# Sequence changes at the interface between an antibody Fv and a bacterial DUF2203 family protein

## The target and its site

The target was a bacterial protein of the DUF2203 family; the sequence shown may be one domain of it. The binder was an antibody Fv, made of a heavy-chain variable domain (VH) and a light-chain variable domain (VL). The structures were computed, and so were the outcomes: no measured affinity supports any statement about binding made here.

Target sequence: MAEYKTKRIFTYEEALEALPQVQKITTEAIQEISVLAAQIFALRDEDQKKRYEKQQAVIVNNWVQTLEQMGCEVKGLWLVDFDNGEGYYCWQYPESNLEYFHGYTEGFAGRSKLF

Starting design: VH: DVQLQESGPSLVKPSQTLSLTCSVTGDSEKVRAVSWIRKFPGNRLEYMGYVTRKGSKNYNPSLKSRISITRDTSKNQYYLDLNSVTTEDTATYYCANANLKYWGQGTLVTVSA VL: DIVLTQSPATLSVTPGNSVSLSCRASQSVGQYLHWYQQKSHESPRLLIKAAFLRLSGIPSRFSGSGSGTDFTLSINSVETEDFGMYFCQQGSGIPLTFGGGTKLEIK

The predicted pose of the binder on its target:
Amino acid sequence: MAEYKTKRIFTYEEALEALPQVQKITTEAIQEISVLAAQIFALRDEDQKKRYEKQQAVIVNNWVQTLEQMGCEVKGLWLVDFDNGEGYYCWQYPESNLEYFHGYTEGFAGRSKLF
Amino acid sequence: DVQLQESGPSLVKPSQTLSLTCSVTGDSEKVRAVSWIRKFPGNRLEYMGYVTRKGSKNYNPSLKSRISITRDTSKNQYYLDLNSVTTEDTATYYCANANLKYWGQGTLVTVSA
Amino acid sequence: DIVLTQSPATLSVTPGNSVSLSCRASQSVGQYLHWYQQKSHESPRLLIKAAFLRLSGIPSRFSGSGSGTDFTLSINSVETEDFGMYFCQQGSGIPLTFGGGTKLEIK
């Protein structure tokens, strides 16, 4: 049982405790992506554009891996869910708080405000 | 290391209730809810609904009048009951976890007179 | 219900070539579009979540793109193990729905 603690269930309080780090990691990834996007937009060399796009993909993959190692589920750019055993507490950049929930089969559009 | 497995009868008569069991083994604590999905002849998939370990339920509205999904957490078993079946309910039935990552092998249920 | 239309219904390809499979939603599903592979006599296997996020253990020749209503699954350099059915699934609206599938077969 090498991975007996790989899936995490969050209480609301645990998700709130994790949120500042989730926000920081996500903001840093977005900033790196945005710098590369501006450089790509200015380029005419297709080979150089492809190299920067590969760098963007690496940044996204690292962002996903980091969040999933924290026990979160990544649901898209820039959507992070915290499984609470009944559904997900749901956060999207740049939301400042953790205020939404949706069931396992409702998507982001089906989320409801907690308070 | 999560395994889900469907069991139950392979033949059900019209107007009867189709009853299936999903047994969850291995890292069963990773499974917080079980979904039921069916695949009709011709490869059409239909999401049926889920139940969580705490008993919260969500059903496909098209089945809401006929479906019941329940569980026994002490046995790590989840149950599907579909009432008043017709031949149109003939399908392969799957159980899966909430995010549809872990699936059972499926069980074919034929509804025939 | 949100209808997912997959095209083509059947796609014949010689191994080593690349293909693209289409999924179109009847209304926006944002990024909540997932791709599954189902080989004969097997259960569905989740490949791509959230339009483009490849699951661990899925070969890098699989990639997804799109948002809103138009989505694509791409397979670069198809291998013989890739033949089978491919389904898209939306998780935005209730109920969850699947596309009708694309059969990928050897040419």
């Amino acid at each position: 049982m090498a991975e007996y603690k790989t899936k995490r269930i969050f209480t609301y309080e645990e998700a709130l405790e994790a949120l500042p780090q989730v926000q920081k990691i996500t903001t840093e990834a977005i900033q790196e992506i945005s710098v590369l996007a501006a450089q790509i937009f200015a380029l005419r060399d297709e080979d150089q554009k492809k190299r920067y796009e590969k760098q963007q993909a690496v940044i996204v993959n690292n962002w996903v891996q980091t969040l999933e190692q924290m026990g979160c589920e990544v649901k898209g750019l820039w959507l992070v869910d915290f499984d609470n055993g009944e559904g997900y507490y749901c956060w999207q950049y740049p939301e400042s708080n953790l205020e939404y929930f949706h069931g396992y089969t409702e998507g982001f559009a089906g989320r409801s405000k907690l308070f | 290391d999560v395994q889900l497995q469907e069991s139950g009868p392979s033949l059900v008569k019209p107007s009867q209730t189709l009853s299936l069991t999903c047994s969850v083994t291995g890292d069963s604590e990773k499974v917080r809810a079980v979904s039921w999905i069916r695949k009709f002849p011709g490869n059409r998939l239909e999401y049926m609904g889920y139940v969580t370990r705490k008993g919260s339920k969500n059903y496909n509205p098209s089945l809401k009048s006929r479906i019941s999904i329940t569980r026994d957490t002490s046995k790590n078993q989840y149950y599907l009951d579909l009432n008043s079946v017709t031949t149109e309910d003939t399908a392969t039935y799957y159980c899966a976890n909430a995010n549809l990552k872990y699936w059972g092998q499926g069980t074919l249920v034929t509804v025939s007179a | 219900d949100i209808v997912l239309t997959q095209s083509p219904a059947t796609l014949s390809v010689t191994p080593g070539n690349s293909v693209s499979l289409s999924c179109r939603a009847s209304q926006s599903v944002g990024q909540y579009l997932h791709w599954y592979q189902q080989k004969s006599h097997e259960s569905p296997r989740l490949l791509i979540k959230a339009a483009f996020l490849r699951l661990s253990g899925i070969p890098s020749r699989f990639s997804g793109s799109g948002s809103g209503t138009d989505f694509t699954l791409s397979i670069n350099s198809v291998e013989t193990e890739d033949f089978g059915m491919y389904f898209c699934q939306q998780g935005s609206g209730i109920p969850l729905t699947f596309g009708g599938g694309t059969k990928l077969e050897i040419k």

Residues are numbered sequentially along each chain. The site on the target combined a helix face (Val60, Val64, Glu68), neighbouring strands (Glu73 to Gly76, Asp83, Glu86, Tyr88) and a loop running from Gly103 to Ala109. In the starting design, VH covered Tyr104, Thr105 and Glu86, while VL covered the helix, Lys75 and Gly107. Each trial below was compared with the parent, meaning the best design up to that point.

## The VL loops over the helix and Gly107

Trial 1 combined two VL swaps, L53Y in CDR-L2 and G91P in CDR-L3. Leu53 had rested against target Val74, and Gly91 had shared a backbone-to-backbone hydrogen bond with target Gly107. Predicted affinity fell sharply, and the parent was kept. The modelled complex was too uncertain for new contacts to be read. Proline lacks the backbone N-H that glycine has, which may have mattered at position 91, but the two swaps were not separated.

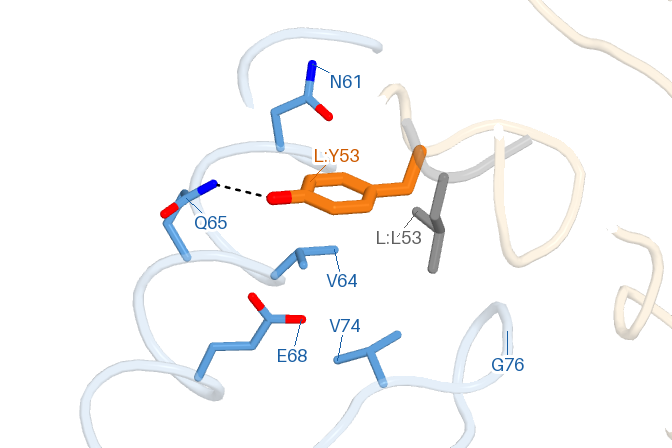
L53Y in VL near target Val64, Glu68 and Val74, with the old side chain gray, the new one orange and the target's residues blue. Here and below, any dashes link polar atoms that lie close in one sampled model; the discussion ignores those that don't recur across predictions.

Trial 2 also paired two VL swaps, F52Y in CDR-L2 and L96D in CDR-L3. Phe52 had lain against target Leu77, and Leu96 against target Thr105. The result was a large predicted loss, so neither swap was carried forward. Again the model gave no dependable view of the new side chains. Both swaps added polarity where a nonpolar side chain had been, a plausible cause, though the share of each is unknown.

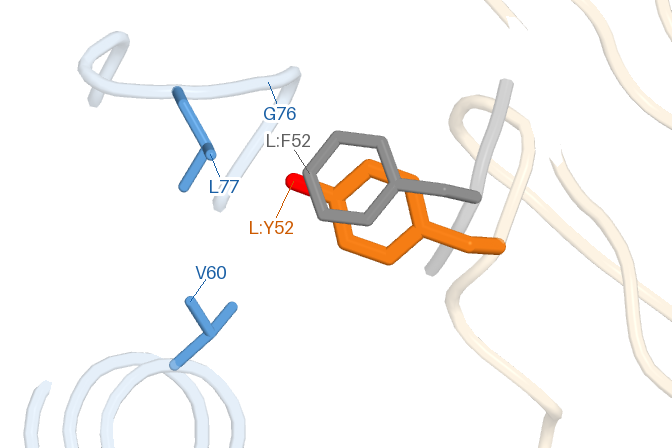
F52Y in VL, drawn with target Val60, Gly76 and Leu77.

## CDR-H2 around Glu86, Tyr104 and Glu106

Trial 3 made a single swap in VH, N58K in CDR-H2. Asn58 had formed a hydrogen bond with target Glu106. Predicted binding was essentially unchanged, and the parent stayed in place. Lys58 formed a salt bridge with Glu106, as its positive charge allows, but in the same model VL Ala50 lost its contact with Lys75 and VL Leu53 its contact with Val74. Those losses may have offset the new charge pair.

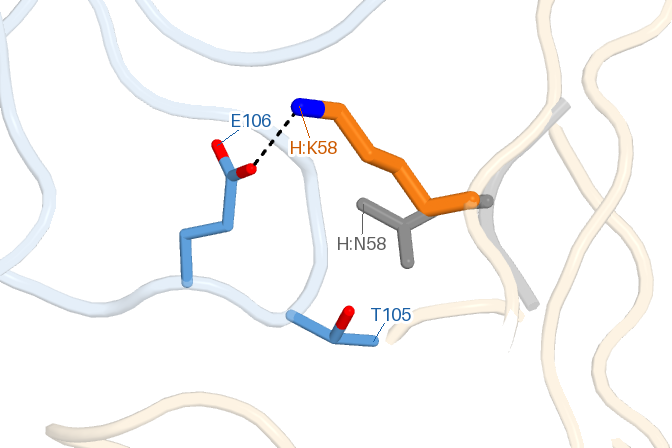
N58K in VH beside target Thr105 and Glu106.

Trial 4 joined Y50W in VH CDR-H2 to G91E in VL CDR-L3. Tyr50 had contacted target Tyr104 and Thr105, and Gly91 had made its backbone hydrogen bond with Gly107. Predicted binding was much weaker, and both swaps were dropped. No reliable placement emerged for either new residue. Each swap put in a larger side chain, which may have been hard to fit, but the pair does not show which one did the harm.

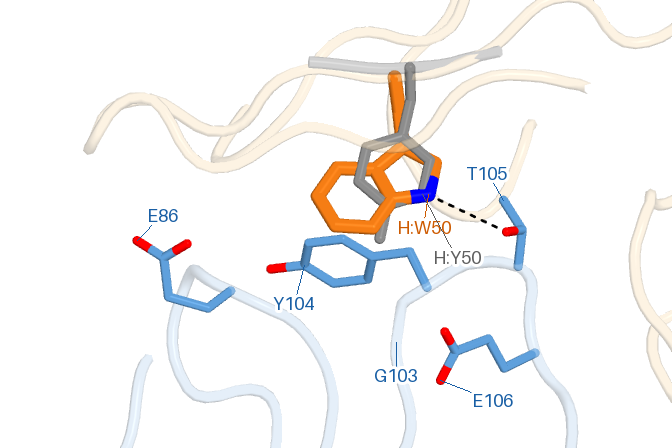
Y50W in VH among target Glu86, Tyr104, Thr105 and Glu106.

## CDR-L1 and the rim of CDR-L2

Trial 5 changed one VL residue in CDR-L1, Y32D. Tyr32 had touched target Lys75, Leu79, Gly107 and Phe108, and its side chain had hydrogen-bonded to the backbone of Phe108. Predicted affinity increased, and Y32D passed into the parent. Asp32 kept only slight contact with Gly107 and Phe108, and VL Ala50 no longer met Lys75. The contacts therefore do not explain the gain.

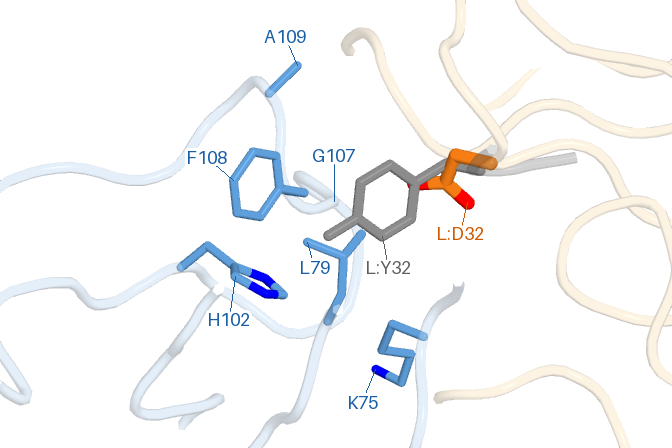
Y32D in VL, drawn with target Lys75, Leu79, Gly107 and Phe108.

Trial 6 tested R54F in VL CDR-L2. Arg54 had no lasting contact with the target. The swap left predicted affinity about where it was, and Arg54 was retained. Phe54 only grazed target Asn61, so the new aromatic ring probably had too little target surface beside it to matter.

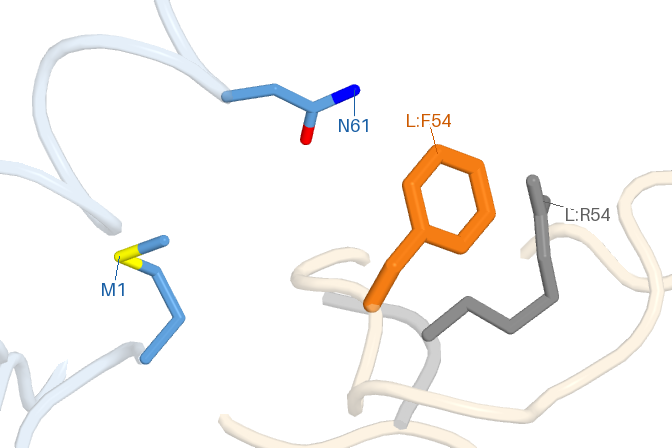
R54F in VL near target Met1 and Asn61.

Trial 7 placed S56V in the same VL loop. Ser56 had also lacked a settled contact. Predicted binding held level, and the parent was not altered. Val56 made no steady contact either, which is consistent with a position outside the working interface.

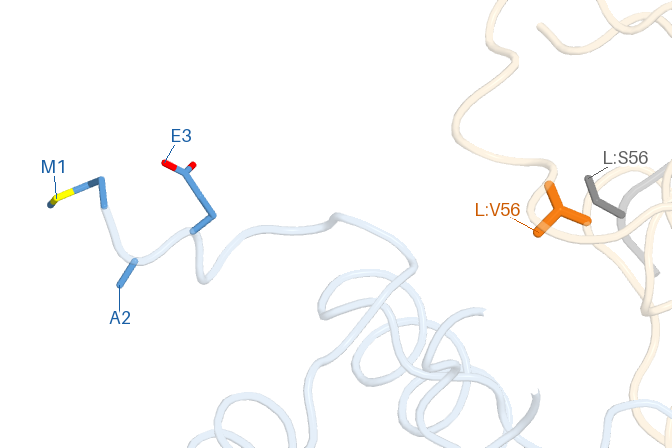
S56V in VL, with target Met1, Ala2 and Glu3 drawn.

## The centre at Thr105 and the edge at Glu68

Trial 8 paired Y50H in VH CDR-H2 with L96M in VL CDR-L3. Tyr50 had contacted Tyr104 and Thr105 on the target, while Leu96 had contacted Thr105 from the other chain. Predicted affinity decreased, and the parent remained as it was. His50 gained a hydrogen bond to Thr105 but lost its contact with Tyr104, and Met96 still met Thr105. The smaller ring of histidine may have covered Tyr104 less well, although L96M could have contributed.

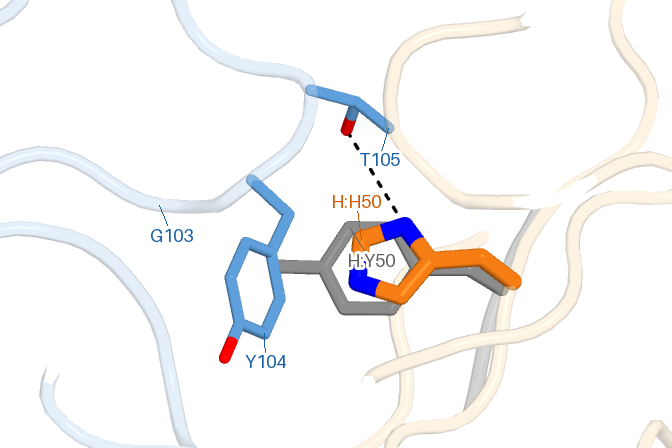
Y50H in VH beside target Gly103, Tyr104 and Thr105.

Trial 9 brought together K49N, at a VL framework position, and L55M in VL CDR-L2. Lys49 had formed a salt bridge with target Glu68; Leu55 had no steady contact. Together they gave a predicted loss and were not kept. Asn49 had only slight contact with Val74, and Met55 touched nothing consistently. Asparagine carries no charge to pair with Glu68, so the lost salt bridge is a likely reason, if not a proven one.

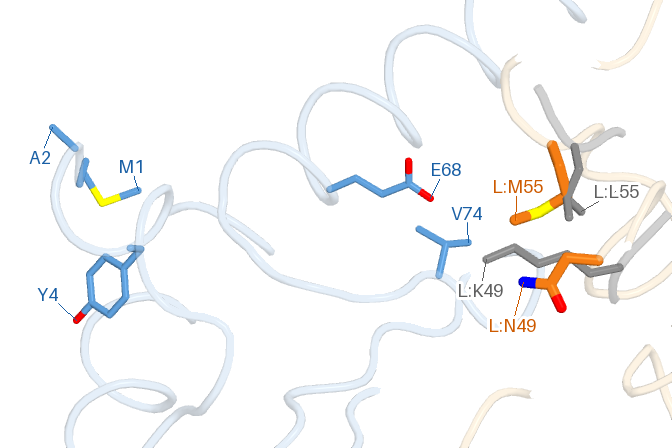
K49N and L55M in VL, with target Glu68 and Val74 among the residues drawn.

Trial 10 was a single VL swap in CDR-L3, L96Y. Leu96 had been in contact with target Thr105. Predicted affinity dropped by a large margin, and leucine stayed. Yet Tyr96 kept Thr105 and its side chain added a hydrogen bond to the backbone of Tyr104, while VH Tyr102 gained contact with target Tyr4. The contacts listed do not account for the loss; the greater bulk of tyrosine is one possibility.

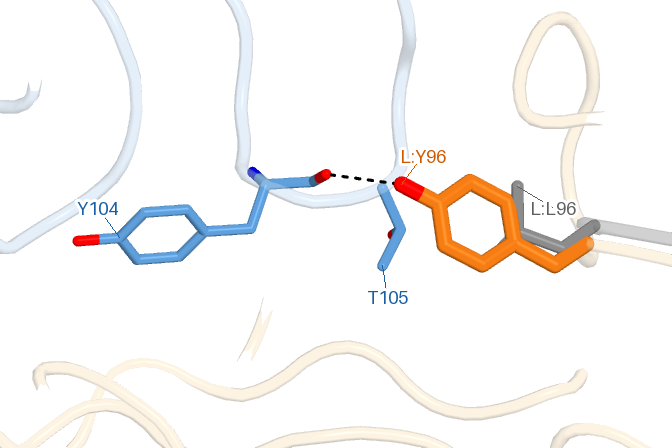
L96Y in VL against target Tyr104 and Thr105.

## CDR-H3 beside Lys7 and Glu73

Trial 11 changed VH CDR-H3 with N99K. Asn99 had made only faint contact with target Lys7 and Glu73. Predicted binding was improved, and N99K joined Y32D in the parent. Lys99 formed salt bridges with Glu73 and Asp83, and elsewhere VL Ala50 regained Lys75 and VL Phe52 reached Val60. A positive charge facing two acids is the likely source of the gain.

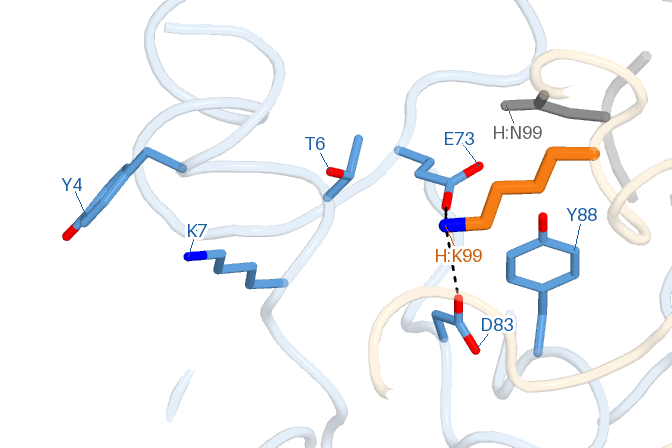
N99K in VH, drawn with target Lys7, Glu73, Asp83 and Tyr88.

Trial 12 swapped another CDR-H3 residue of VH, Y102W. Tyr102 had no lasting contact in the parent. No real shift in predicted affinity followed, and tyrosine was kept. Trp102 did come to rest on target Tyr4, but this added aromatic contact seems to have been worth little.

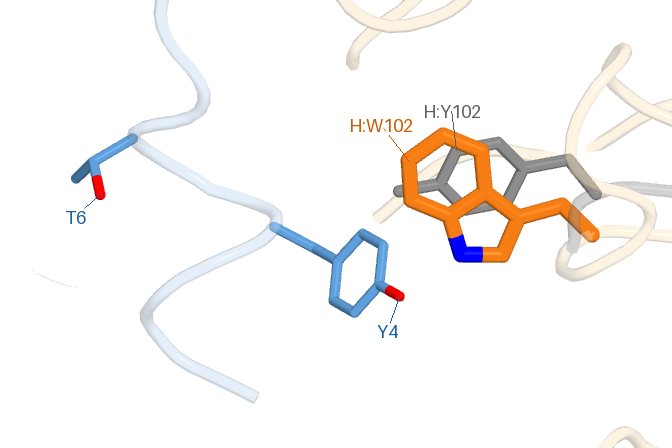
Y102W in VH near target Tyr4 and Thr6.

Trial 13 combined K99G in VH CDR-H3 with S92P in VL CDR-L3. Lys99 held the salt bridges to Glu73 and Asp83, whereas Ser92 lightly touched Glu106, Gly107 and Ala109. Predicted binding became far weaker, and both swaps were set aside. The interface could not be modelled with confidence. Glycine has no side chain to carry the charge, which probably hurt, but S92P may share the blame.

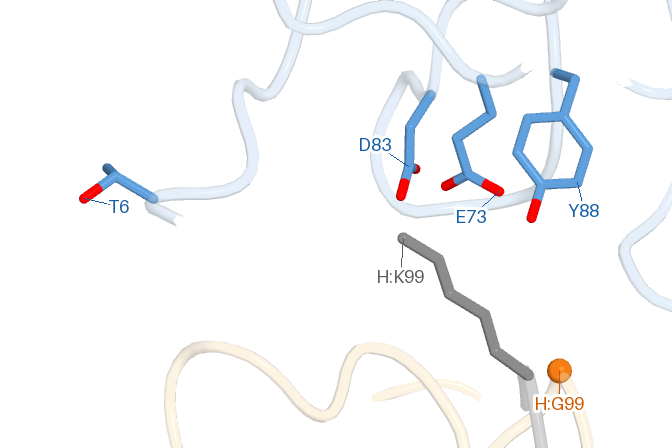
K99G in VH, with target Glu73, Asp83 and Tyr88 among the residues drawn.

## Across the paratope, from CDR-L2 to CDR-H1

Trial 14 returned to VL CDR-L2 with L53M. Leu53 now lay against both Val64 and Val74 of the target. Predicted affinity was nearly identical, and leucine stayed. Met53 touched the same two valines, as might be expected of another flexible, nonpolar side chain.

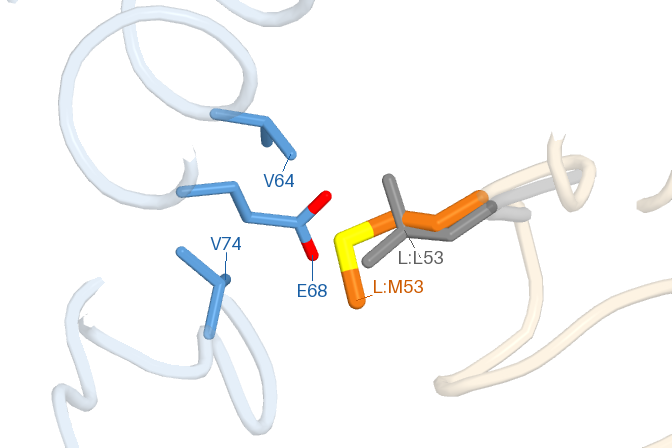
L53M in VL with target Val64, Glu68 and Val74.

Trial 15 made the swap K54R in VH CDR-H2. Lys54 had contacted target Glu86, and its backbone had hydrogen-bonded to the same residue. The prediction barely moved, and lysine was retained. Arg54 kept the contact with Glu86 but not the backbone hydrogen bond. Both side chains are positively charged, which probably explains why they were interchangeable.

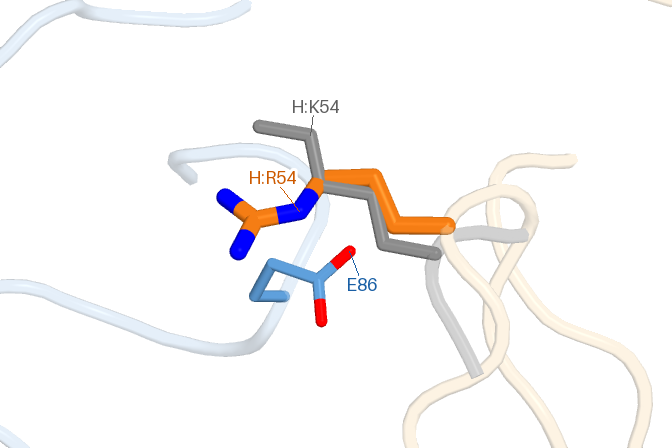
K54R in VH beside target Glu86.

Trial 16 tested S92A in VL CDR-L3. Ser92 had made light contact with target Glu106, Gly107 and Ala109. Predicted binding was much the same, and serine was kept. Ala92 touched the same three residues just as lightly, so the serine hydroxyl appears to have contributed little.

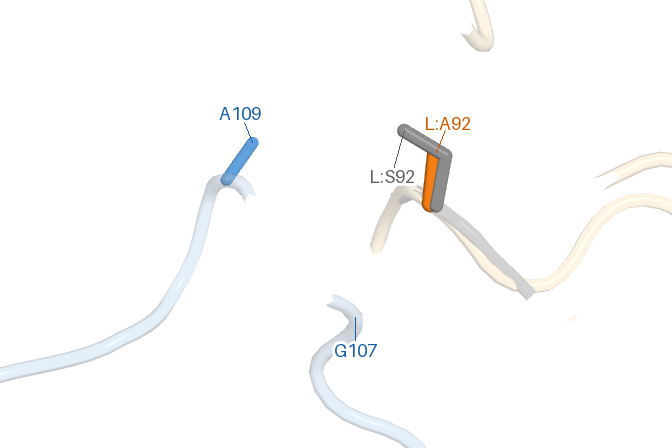
S92A in VL near target Gly107 and Ala109.

Trial 17 united R32Y in VH CDR-H1 with L96P in VL CDR-L3. Arg32 had lain on target Ile9 and Gly85, and Leu96 on Thr105. Predicted affinity rose, and both swaps entered the parent. Tyr32 met the same two residues as arginine had, and Pro96 still met Thr105. With the contacts unchanged, they do not explain the gain, nor can it be assigned to either swap.

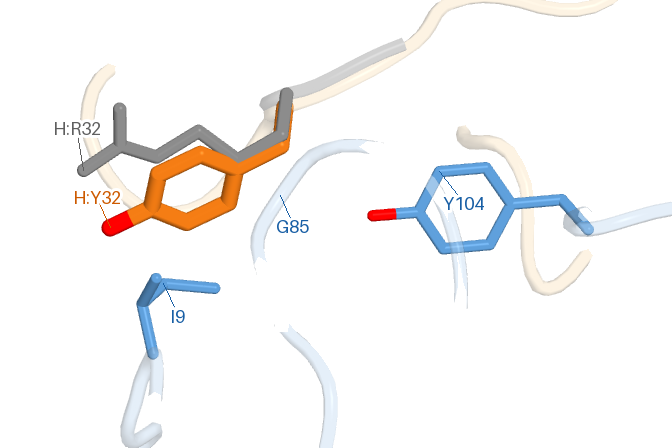
R32Y in VH, drawn with target Ile9, Gly85 and Tyr104.

Trial 18 revisited VL CDR-L1 with D32I. Asp32 had only lightly touched target Gly107 and Phe108. A large predicted loss followed, and aspartate stayed. Ile32 made slight contact with Lys75 and Phe108. Since contact was sparse in both cases, the lost charge and polarity are the likelier cause.

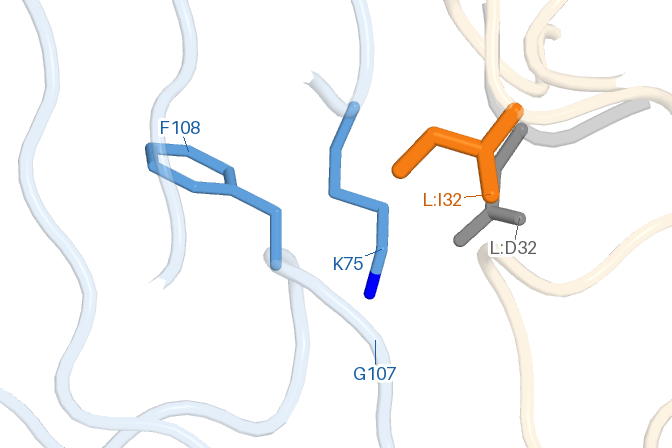
D32I in VL beside target Lys75, Gly107 and Phe108.

The best design overall was therefore the parent from trial 17, carrying R32Y and N99K in VH and Y32D and L96P in VL. Its predicted binding was far stronger than that of the starting design, and its interface was modelled with confidence.

Final design: VH: DVQLQESGPSLVKPSQTLSLTCSVTGDSEKVYAVSWIRKFPGNRLEYMGYVTRKGSKNYNPSLKSRISITRDTSKNQYYLDLNSVTTEDTATYYCANAKLKYWGQGTLVTVSA VL: DIVLTQSPATLSVTPGNSVSLSCRASQSVGQDLHWYQQKSHESPRLLIKAAFLRLSGIPSRFSGSGSGTDFTLSINSVETEDFGMYFCQQGSGIPPTFGGGTKLEIK

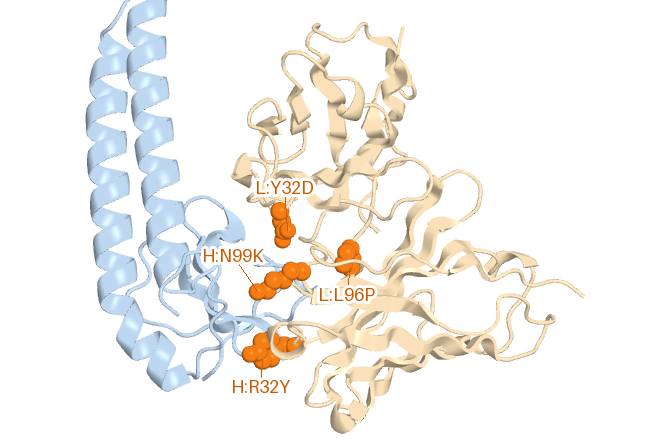
The whole final complex, with the target pale blue, the binder pale orange and the side chains that differ from the start shown as orange spheres.

## What this target wants from a binder

The predictions favor positive charge opposite the target's acidic residues. The clearest case is lysine at VH 99, facing Glu73 and Asp83. Lysine at VL 49, opposite Glu68, also looks worth keeping, though its replacement was tested only alongside another swap. At VH 54, near Glu86, lysine and arginine served equally well, and at VH 58 a charged partner for Glu106 was no better than asparagine.

Around Val60, Val64, Val74 and Leu77, nonpolar side chains at VL 52 and 53 suit the surface. Leucine and methionine were equivalent at 53, while tyrosine at either position appeared only in pairs that did badly. At VH 50, tyrosine over Tyr104 and Thr105 remains the safest choice, since tryptophan and histidine both came with losses, each in a pair.

Glycine at VL 91 is best left alone, as both pairs that replaced it fared much worse. At VL 96, tyrosine is to be avoided; proline is acceptable beside tyrosine at VH 32, but its own effect is unknown. At VL 32, the predictions favor aspartate over tyrosine and strongly over isoleucine, for reasons the contacts leave open. Changes at VL 54, VL 56 and VH 102 offered little, so effort is better spent elsewhere.